Reading a Binder Through Its Swaps: A Three-Helix Minibinder on a Bacterial DNA Ligase

Near the start of this target's chain, a long run of leucines ends in a single tryptophan, a broad greasy side chain next to a loop. The target is a DNA ligase from Pseudomonadota, possibly one domain of it; DNA ligases seal breaks in the DNA backbone. Any binder that settles here has to deal with that tryptophan, the leucines before it and the many arginines around them.

Target sequence: MRHLPTVLLYLLLLPWSAAAAAPSPMLASQWRDGPDVSRYWVSEKLDGVRARWDGHALWTRAGNRIDAPDGFTRGWPRQPLDGELWAGRGRFEHASSTVRRYPPDAAAWRSLRLMVFDLPAHPGTFDQRLAALRVLFERTASPTLELIPQQRIADIRALRRQLEATVAAGGEGLMLHHQDNRYIAGRSAGLLKLKPWSDADARVVAHLPGKGRYAGMLGALLVERADGVRFRIGSGFKDVQRMAPPAIGSLVTYRYTGLTANGLPRFARFLRVREEAPAQTDKRLRRTPAPSPPGSGTRYR

The binder was a 74-residue bundle of three helices.

Starting binder: DEEDEEFEENMEYMFEELMNVVAGANESQRDQLRFRIYAVIRWLRRMIRRSSSPRERRHFRQLIELLELVLDDL

The two are predicted to dock like this:
Amino acid sequence: MRHLPTVLLYLLLLPWSAAAAAPSPMLASQWRDGPDVSRYWVSEKLDGVRARWDGHALWTRAGNRIDAPDGFTRGWPRQPLDGELWAGRGRFEHASSTVRRYPPDAAAWRSLRLMVFDLPAHPGTFDQRLAALRVLFERTASPTLELIPQQRIADIRALRRQLEATVAAGGEGLMLHHQDNRYIAGRSAGLLKLKPWSDADARVVAHLPGKGRYAGMLGALLVERADGVRFRIGSGFKDVQRMAPPAIGSLVTYRYTGLTANGLPRFARFLRVREEAPAQTDKRLRRTPAPSPPGSGTRYR
Amino acid sequence: DEEDEEFEENMEYMFEELMNVVAGANESQRDQLRFRIYAVIRWLRRMIRRSSSPRERRHFRQLIELLELVLDDL
């Protein structure tokens, strides 16, 4: 067991294939401080199986055919749709196993719906695509097809309350979709995901030198929490930040997921230098949630 | 215990390396890494179902959590 992470690292980093990648659906970026929340539509981040409806068939994110039972898509519109095949909160494993099974088990599929969040063939902004989706769903009558509720959230405080309410009800997090975003293949800065996280501040006590591709740059920060505990932060830096790292003595914000047995932040990564002026950064979005259960839908995005 | 501490250290090294690879990866490399991570997560889930050891199951779940964090940046 002790060497399993090292073995998995080797397997994951085998040489890259030169083959061209298939076009991907639009992919979300992580939410970070700074966006004007009022310019986004907000929905629940569902923990299911990403699926694309092309008007005739369902496809996985990777472009594999999904074999739904007869009648599942009856009454569905002919327009292409982006959605999530979803069995409800906390039921990712059921959704995943149901979608992968061949021949399809019609009884298992009764718990699934395609939860629609985009209209990929429509050329307009997300405001326009959402308006078109709402009109489309006024005319659509199918028990297996739903439009994900989209709402406006006025500010960061309201966004935090919505995230807390969603997580308390067993949800994974939120999606934020900029009103002016146009549909693109691949990673979009206009589609953001927001999950519960643990954020904290620590003071930079040293710069640890980089190696390999980071030779002559920052490898990691050595930081100290207010309680005197020291640890390193070795990821989350852009190259410009590795060349001009946070100054020794500055306060930095880092994100982490749980604690080690010795109380150290697990999976710590740099977010930003914190300004020590009177205004605080958005610490109000921070929570210390339980880790995501195995089978979180984020692994399919 | 010493095995658990070594496992924890190896997980933290794995996380740092993957996150730094993701930061420098192009879209083709991101797609390939994502595919490999999904395959490893499926294998880890099978290992959890087959394991009779609470320690082993905990370690497999920690690795899945690590990989899900990497996927969030892909």

Nothing here was tested at the bench: the structures and the effects on binding all came from a model. Each round made one or more swaps in the best design so far, called the baseline, and a design replaced the baseline only if it was predicted to bind better.

The first round made four swaps: Glu16Trp on helix 1, and Gln32Asn, Arg36Leu and Arg45Trp on helix 2. Glu16 had formed a salt bridge with the target's Arg232. Gln32 had packed on the target's Trp16 and Ser17 and hydrogen-bonded to the backbone of Ser17. Arg36 had packed on Leu12, Leu14 and Trp16 while its side chain hydrogen-bonded to the backbone of Leu12, Leu14 and Pro15. Arg45 had paired with Glu93 and lain against Phe92. Applied to this binder, the four swaps together were predicted to be strongly detrimental to binding, so the baseline stayed. Trp16 of the binder now rested on the target's Ala220, Arg232, Ile233 and Gly234, Asn32 only came near Ala18, Leu36 kept just the target's Trp16, and Trp45 kept just Phe92. The whole pose also shifted. The loss of so many polar and charged contacts probably hurt, but the round cannot say which swap mattered most.

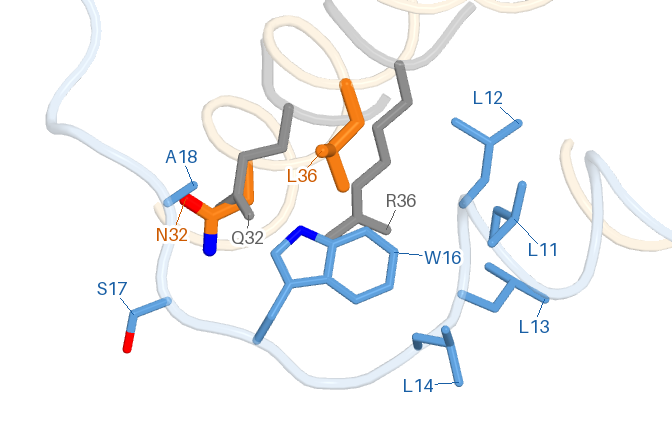
Arg36Leu and Gln32Asn beside the target's Leu12, Leu14, Trp16 and Ser17, with the old side chains in gray, the new ones in orange and the target's residues in blue. The close-ups each come from a single predicted structure, whose polar contacts are dashed; the text follows the consensus of the predictions, so the two can differ.

The second round combined Arg34Glu, Trp43Phe and Arg45Phe on helix 2 with His59Lys on helix 3. Arg34 had lain against the target's Arg61, with like charges close at both Arg61 and Arg187. Trp43 had packed on Leu4, Arg45 had paired with Glu93 and touched Phe92, and His59 had sat on Met1. With these swaps made, the binder was predicted to bind the target better, and all four were carried into the new baseline. Glu34 now formed a salt bridge with Arg61, Phe45 packed on Glu93, Lys59 stayed on Met1, and Phe43 had no lasting contact. Replacing a repelling charge with an attracting one at position 34 is a plausible contributor, though the four were not separated.

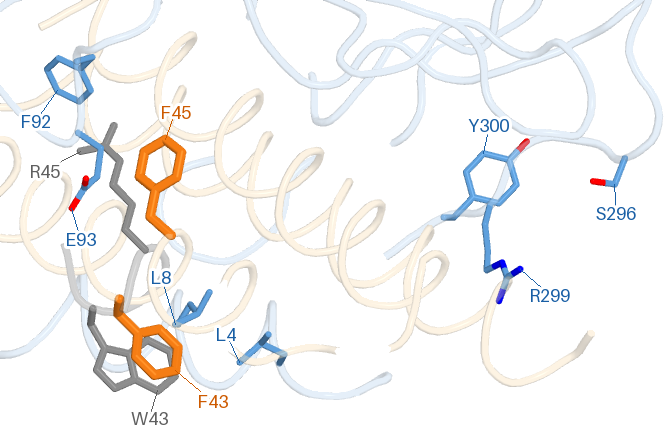
Arg45Phe and Trp43Phe near the target's Leu4, Leu8, Phe92 and Glu93.

Next came Leu33Phe, Glu34Gln and Phe35Asn on helix 2, plus Gln62Asn on helix 3. Leu33 had packed on the target's Leu12 and Trp16, Glu34 had held its salt bridge with Arg61, Phe35 had rested on Arg100, and Gln62 had only come near Arg266 and Phe267. Here the group was predicted to lower binding, and the baseline was kept. Phe33 touched Leu12 and Leu13 but no longer Trp16, Gln34 kept a hydrogen bond to Arg61, Asn35 merely neared Ala62, and Asn62 behaved like its predecessor. Gln34 is uncharged, so the lost salt bridge may be part of the cost.

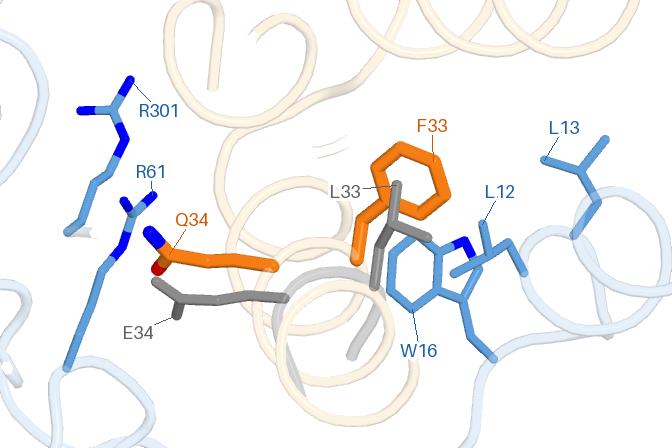
Leu33Phe and Glu34Gln beside the target's Leu12, Leu13, Trp16 and Arg61.

The following round paired Leu18Ile on helix 1 with Arg49Glu near the end of helix 2. Leu18 had packed on the target's Leu9, Leu12 and Leu13, and Arg49 had formed a salt bridge with Glu93. Applied to this binder, the pair was predicted to be detrimental to binding the target, so neither swap was kept. Ile18 held only Leu9, Glu49 hydrogen-bonded to Asn64 instead, and the pose shifted. A glutamate cannot pair with the target's Glu93, which may have contributed, but the round does not separate the two swaps.

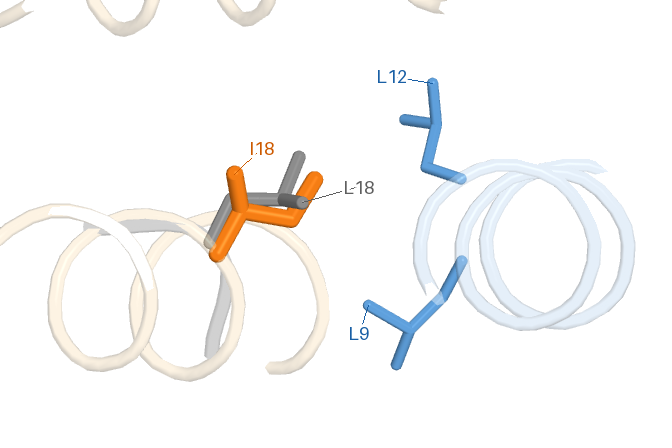
Leu18Ile near the target's Leu9 and Leu12, with the old binder laid onto the new pose.

Position 49 came up again with Arg49Lys, this time alongside Arg50Asn. Arg49 still held its salt bridge with the target's Glu93, while Arg50 had no steady contact. If both swaps were made, the model expected the binder to bind the target better, and both joined the baseline. The contacts do not explain this: neither Lys49 nor Asn50 touched the target steadily, and the salt bridge was gone. The one gain was elsewhere, where Leu44 now packed on the target's Leu8.

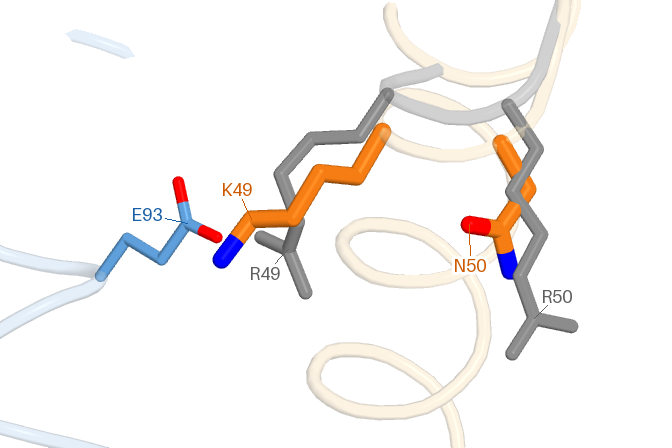
Arg49Lys and Arg50Asn near the target's Glu93.

A single swap followed, Glu5Arg on helix 1, at a residue with no steady contact with the target. Here the swap was predicted to lower binding, and the baseline stood. Arg5 made no steady contact either. Farther off, Ser28 lost its hydrogen bond to the backbone of the target's Ala19 and its packing on Ala21, and Leu44 came away from Leu8. Nothing at position 5 itself accounts for the result.

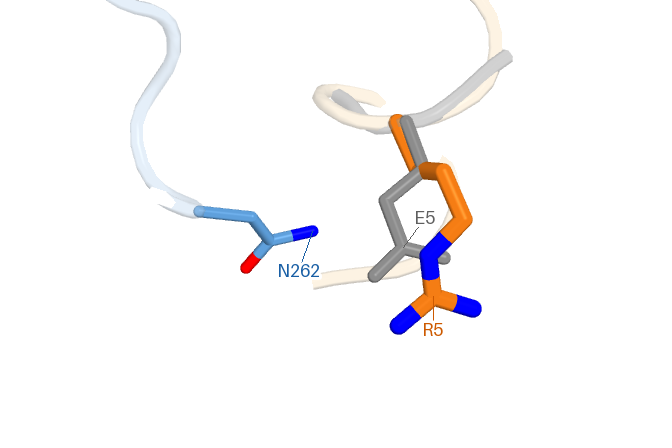
Glu5Arg, drawn with the target's Asn262.

Helix 3 was next, with Glu68Lys. Glu68 had only come near the target's Phe92. Applied to this binder, the swap was predicted to be beneficial for binding the target, and Lys68 entered the baseline. It formed a salt bridge with the target's Asp47 and packed on Phe92. Because this swap was made alone, the gain belongs to it, and the new pairing of opposite charges is the likely reason.

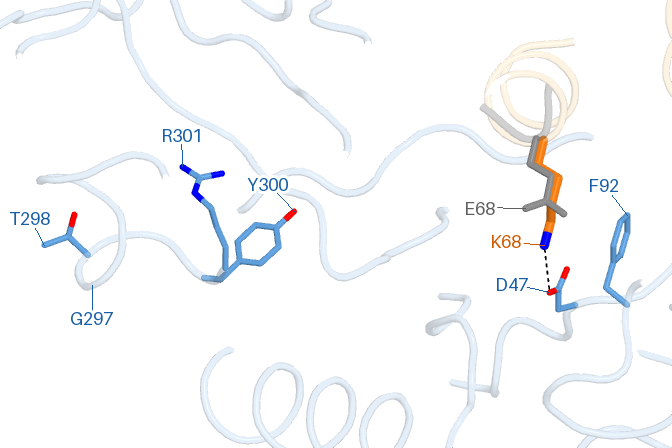
Glu68Lys near the target's Asp47 and Phe92.

Then Phe45Asn on helix 2 was joined by Leu74Tyr at the tail of the chain. Phe45 had packed on the target's Phe92 and Glu93, and Leu74 had used its backbone to hydrogen-bond to Arg187. If these swaps were made, the binder was predicted to bind the target far worse, and the baseline was unchanged. Asn45 kept Glu93 but lost Phe92, while Tyr74 kept the backbone bond and added packing on Arg61. Ser28 and Asp31 also lost hydrogen bonds to the target's backbone. A small polar side chain is a poor partner for Phe92, which probably counted, though the two swaps were not tried apart.

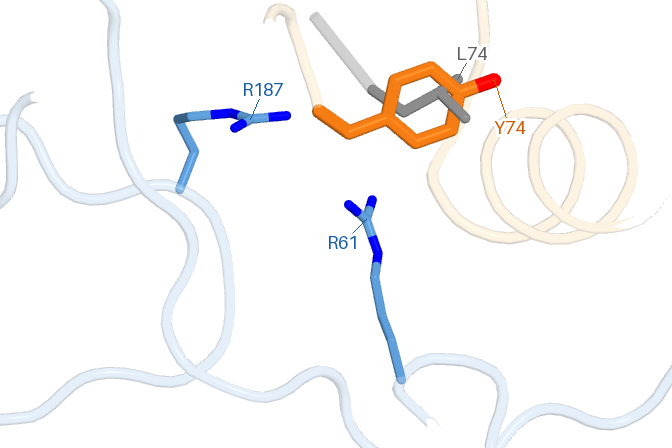
Leu74Tyr near the target's Arg61 and Arg187.

Another single swap, Ile41Val, trimmed a helix 2 side chain that had packed on the target's Phe92. Here it was predicted to keep binding about steady, so the baseline was left as it was. Val41 came near Phe92 and Ser96 without packing firmly on either. Valine is only slightly smaller and just as greasy, which fits so small an effect.

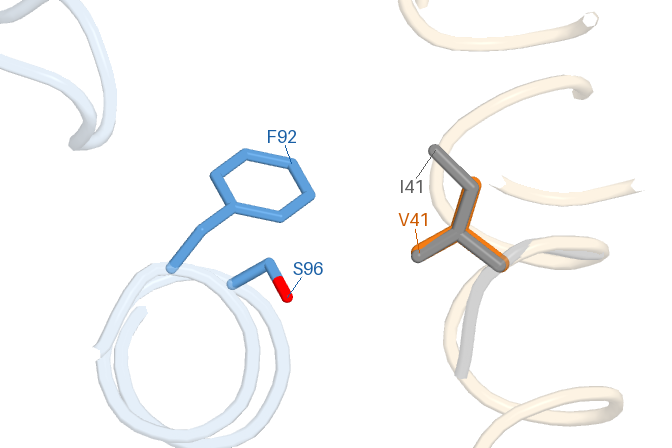
Ile41Val near the target's Phe92 and Ser96.

Position 45 returned with Phe45Arg alone. Phe45 was still packed on the target's Phe92 and Glu93. Applied to this binder, the swap was predicted to be detrimental to binding, and Phe45 remained. Arg45 stayed against Glu93 and gained a hydrogen bond to Ser97, but gave up Phe92. Losing the contact between two aromatic rings probably outweighed the new polar one.

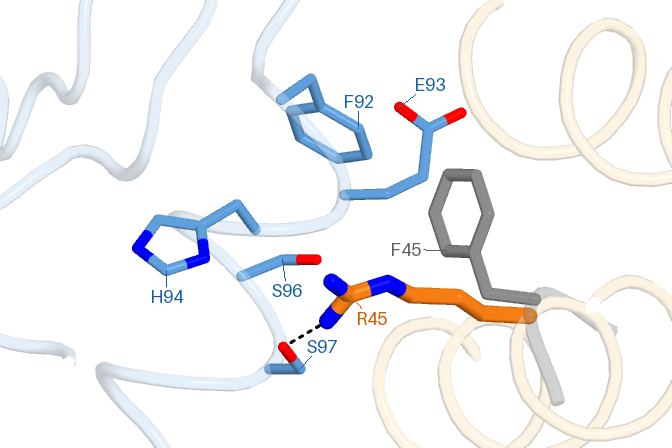
Phe45Arg near the target's Phe92, Glu93 and Ser97.

Two more helix 2 swaps came together, Glu27Ile and Arg36Val. Glu27 had only come near the target's Ala21. Arg36 still packed on Leu12, Leu14 and Trp16 and hydrogen-bonded to the backbone of Leu12, Leu14 and Pro15. With both swaps made, the binder was predicted to bind the target far worse, and the baseline held. The model gave no trustworthy pose for this variant, so there are no new contacts to compare. Valine's side chain cannot form hydrogen bonds, which makes the loss of Arg36 a reasonable suspect.

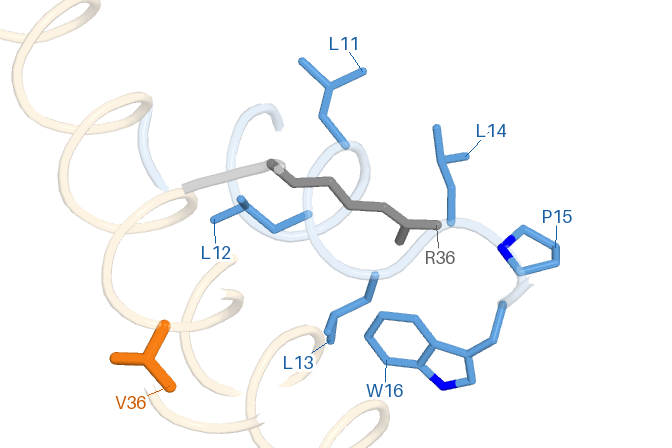
Arg36Val near the target's Leu12, Leu14, Pro15 and Trp16, with the variant laid onto the earlier design's pose.

The next pair was Asn10Leu on helix 1 and Leu71Phe on helix 3. Asn10 had packed on the target's Pro5 and hydrogen-bonded to the backbone of Arg2, while Leu71 had only come near Arg61. Here the pair was predicted to lower binding, and neither swap was adopted. Leu10 kept Pro5 but not the hydrogen bond, and Phe71 got no closer than Leu71 had. The missing hydrogen bond is the clearest local loss, though Met11 also lost Pro5 and Glu65 lost Thr257.

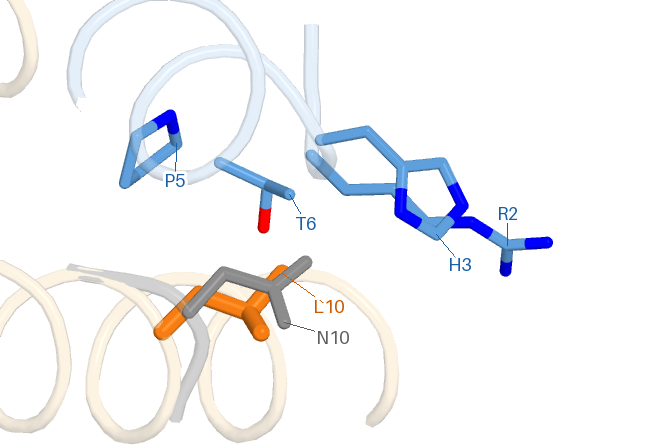
Asn10Leu near the target's Arg2 and Pro5.

Four swaps followed: Phe7Tyr on helix 1, Arg42Gln and Phe43Tyr on helix 2, and Leu69Asn on helix 3. Phe7 had packed on the target's Met1, Arg2 and Pro5. Arg42 had lain on Ser97 and Arg100, with like charges close at Arg100. Phe43 had only come near Leu8, and Leu69 had packed on Thr257, Phe267 and Arg269. Applied to this binder, the set was predicted to be detrimental to binding, so the baseline stayed. Tyr7 kept all its contacts, Gln42 hydrogen-bonded to Ser96, Tyr43 had no steady contact, and Asn69 hydrogen-bonded to Thr257 and Arg269 but left Phe267. Trading a greasy side chain for a polar one beside Phe267 may have cost something, but the four were not separated.

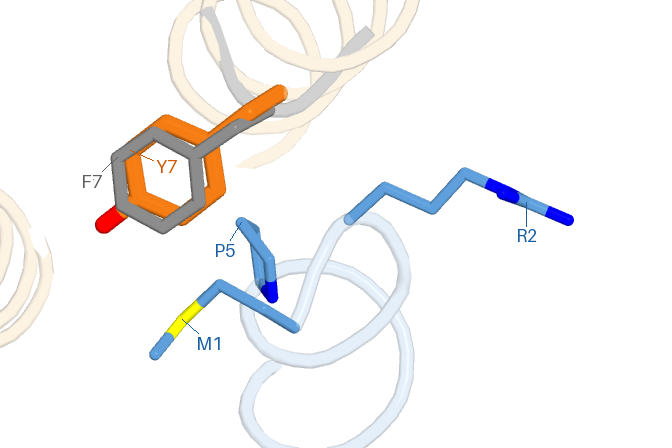
Phe7Tyr near the target's Met1, Arg2 and Pro5.

Glu12Phe was made alone on helix 1. Glu12 had packed on the target's Arg266 and Phe267 and hydrogen-bonded to the backbone of Phe267. If this swap was made, the binder was predicted to bind the target about equally well, and Glu12 was retained. Phe12 packed on Thr260, Arg266 and Phe267. Its broader greasy contact may have made up for the lost hydrogen bond.

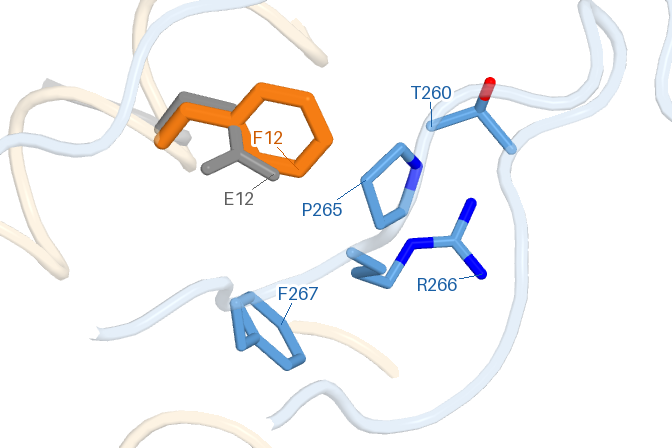
Glu12Phe near the target's Thr260, Arg266 and Phe267.

Position 34 was revisited with Glu34Asp. Glu34 had by now packed on the target's Arg61 and Ala62 and hydrogen-bonded to the backbone of Ala62. Here the swap was predicted to keep binding about steady, and the baseline kept its glutamate. Asp34 stayed on Ala62 and formed a salt bridge with Arg100. The shorter side chain carries the same negative charge, which probably explains why little changed.

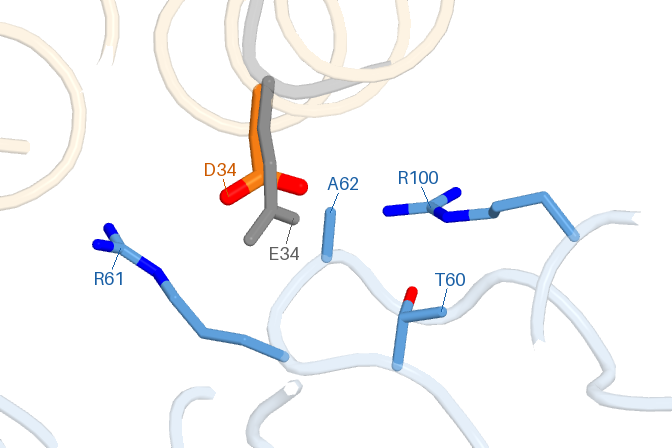
Glu34Asp near the target's Arg61, Ala62 and Arg100.

Glu3Leu on helix 1 was then combined with Leu63Asn on helix 3. Glu3 had packed on the target's Arg2, and Leu63 on Leu4 and Pro5. Applied to this binder, the pair was predicted to be strongly detrimental to binding, and the baseline did not move. Leu3 still touched Arg2, while Asn63 left Leu4 and Pro5 for Leu8. A polar asparagine suits that greasy patch poorly and is the likelier culprit, although the swaps were not tested singly.

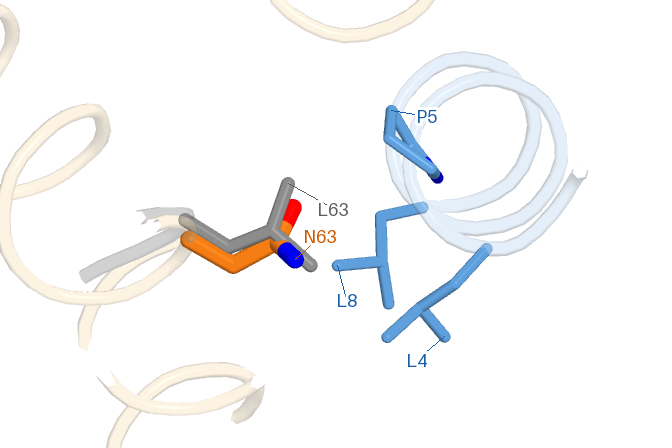
Leu63Asn near the target's Leu4, Pro5 and Leu8.

Gly24Ala, at the end of helix 1, changed a residue that had only come near the target's Arg213. If it was made, the binder was predicted to bind about equally well, so Gly24 stayed. Ala24 had no steady contact, and swapping one tiny side chain for another at the edge would be expected to matter little.

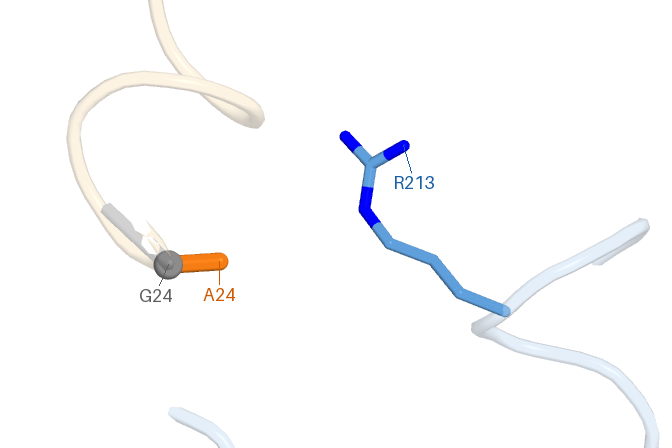
Gly24Ala near the target's Arg213.

The best design overall was therefore the baseline set by Glu68Lys. It carries seven swaps: Arg34Glu, Trp43Phe, Arg45Phe, Arg49Lys, Arg50Asn, His59Lys and Glu68Lys. It is predicted to bind far better than the starting binder.

Final binder: DEEDEEFEENMEYMFEELMNVVAGANESQRDQLEFRIYAVIRFLFRMIKNSSSPRERRKFRQLIELLKLVLDDL

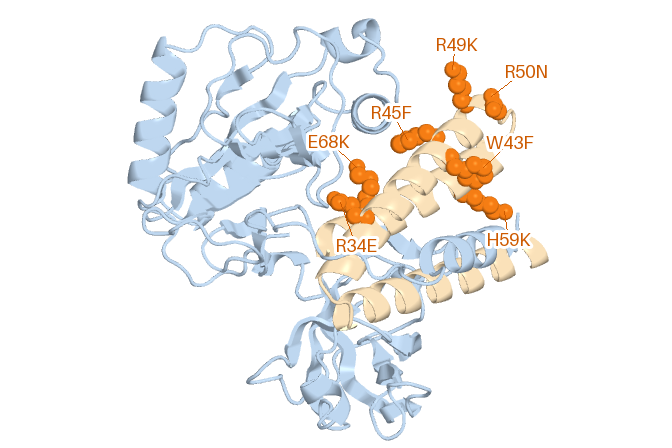
The whole final complex, with the target in pale blue, the binder in pale orange and the side chains that differ from the start as orange spheres.

For this target, the predictions favor a greasy core with well-placed polar and charged residues around it. Leu18, Leu33 and Leu63 cover the target's leucines, Pro5 and Trp16, and every group that changed one of them was predicted to do worse. Arg36 looks worth keeping for its hydrogen bonds to the target's backbone: both groups that replaced it with a greasy residue fell far behind. Asn10 and Leu69 also look worth keeping, with the same doubt, since their swaps came in groups too.

The firmer lessons come from single swaps. Position 45 favors phenylalanine over arginine beside the target's Phe92, and position 68 favors lysine, which can reach Asp47. Position 34 accepts either glutamate or aspartate near the target's arginines, while the uncharged glutamine appeared only in a group that did worse. Position 5 favors glutamate over arginine, and lysine at 49 came with a gain, though the contacts explain neither. Positions 12, 24 and 41 tolerated the single swaps tried there. What the predictions advise against is putting small polar residues against the greasy patch, giving up side chains that bond to the target's backbone, and placing positive charge against its arginines without a clear partner.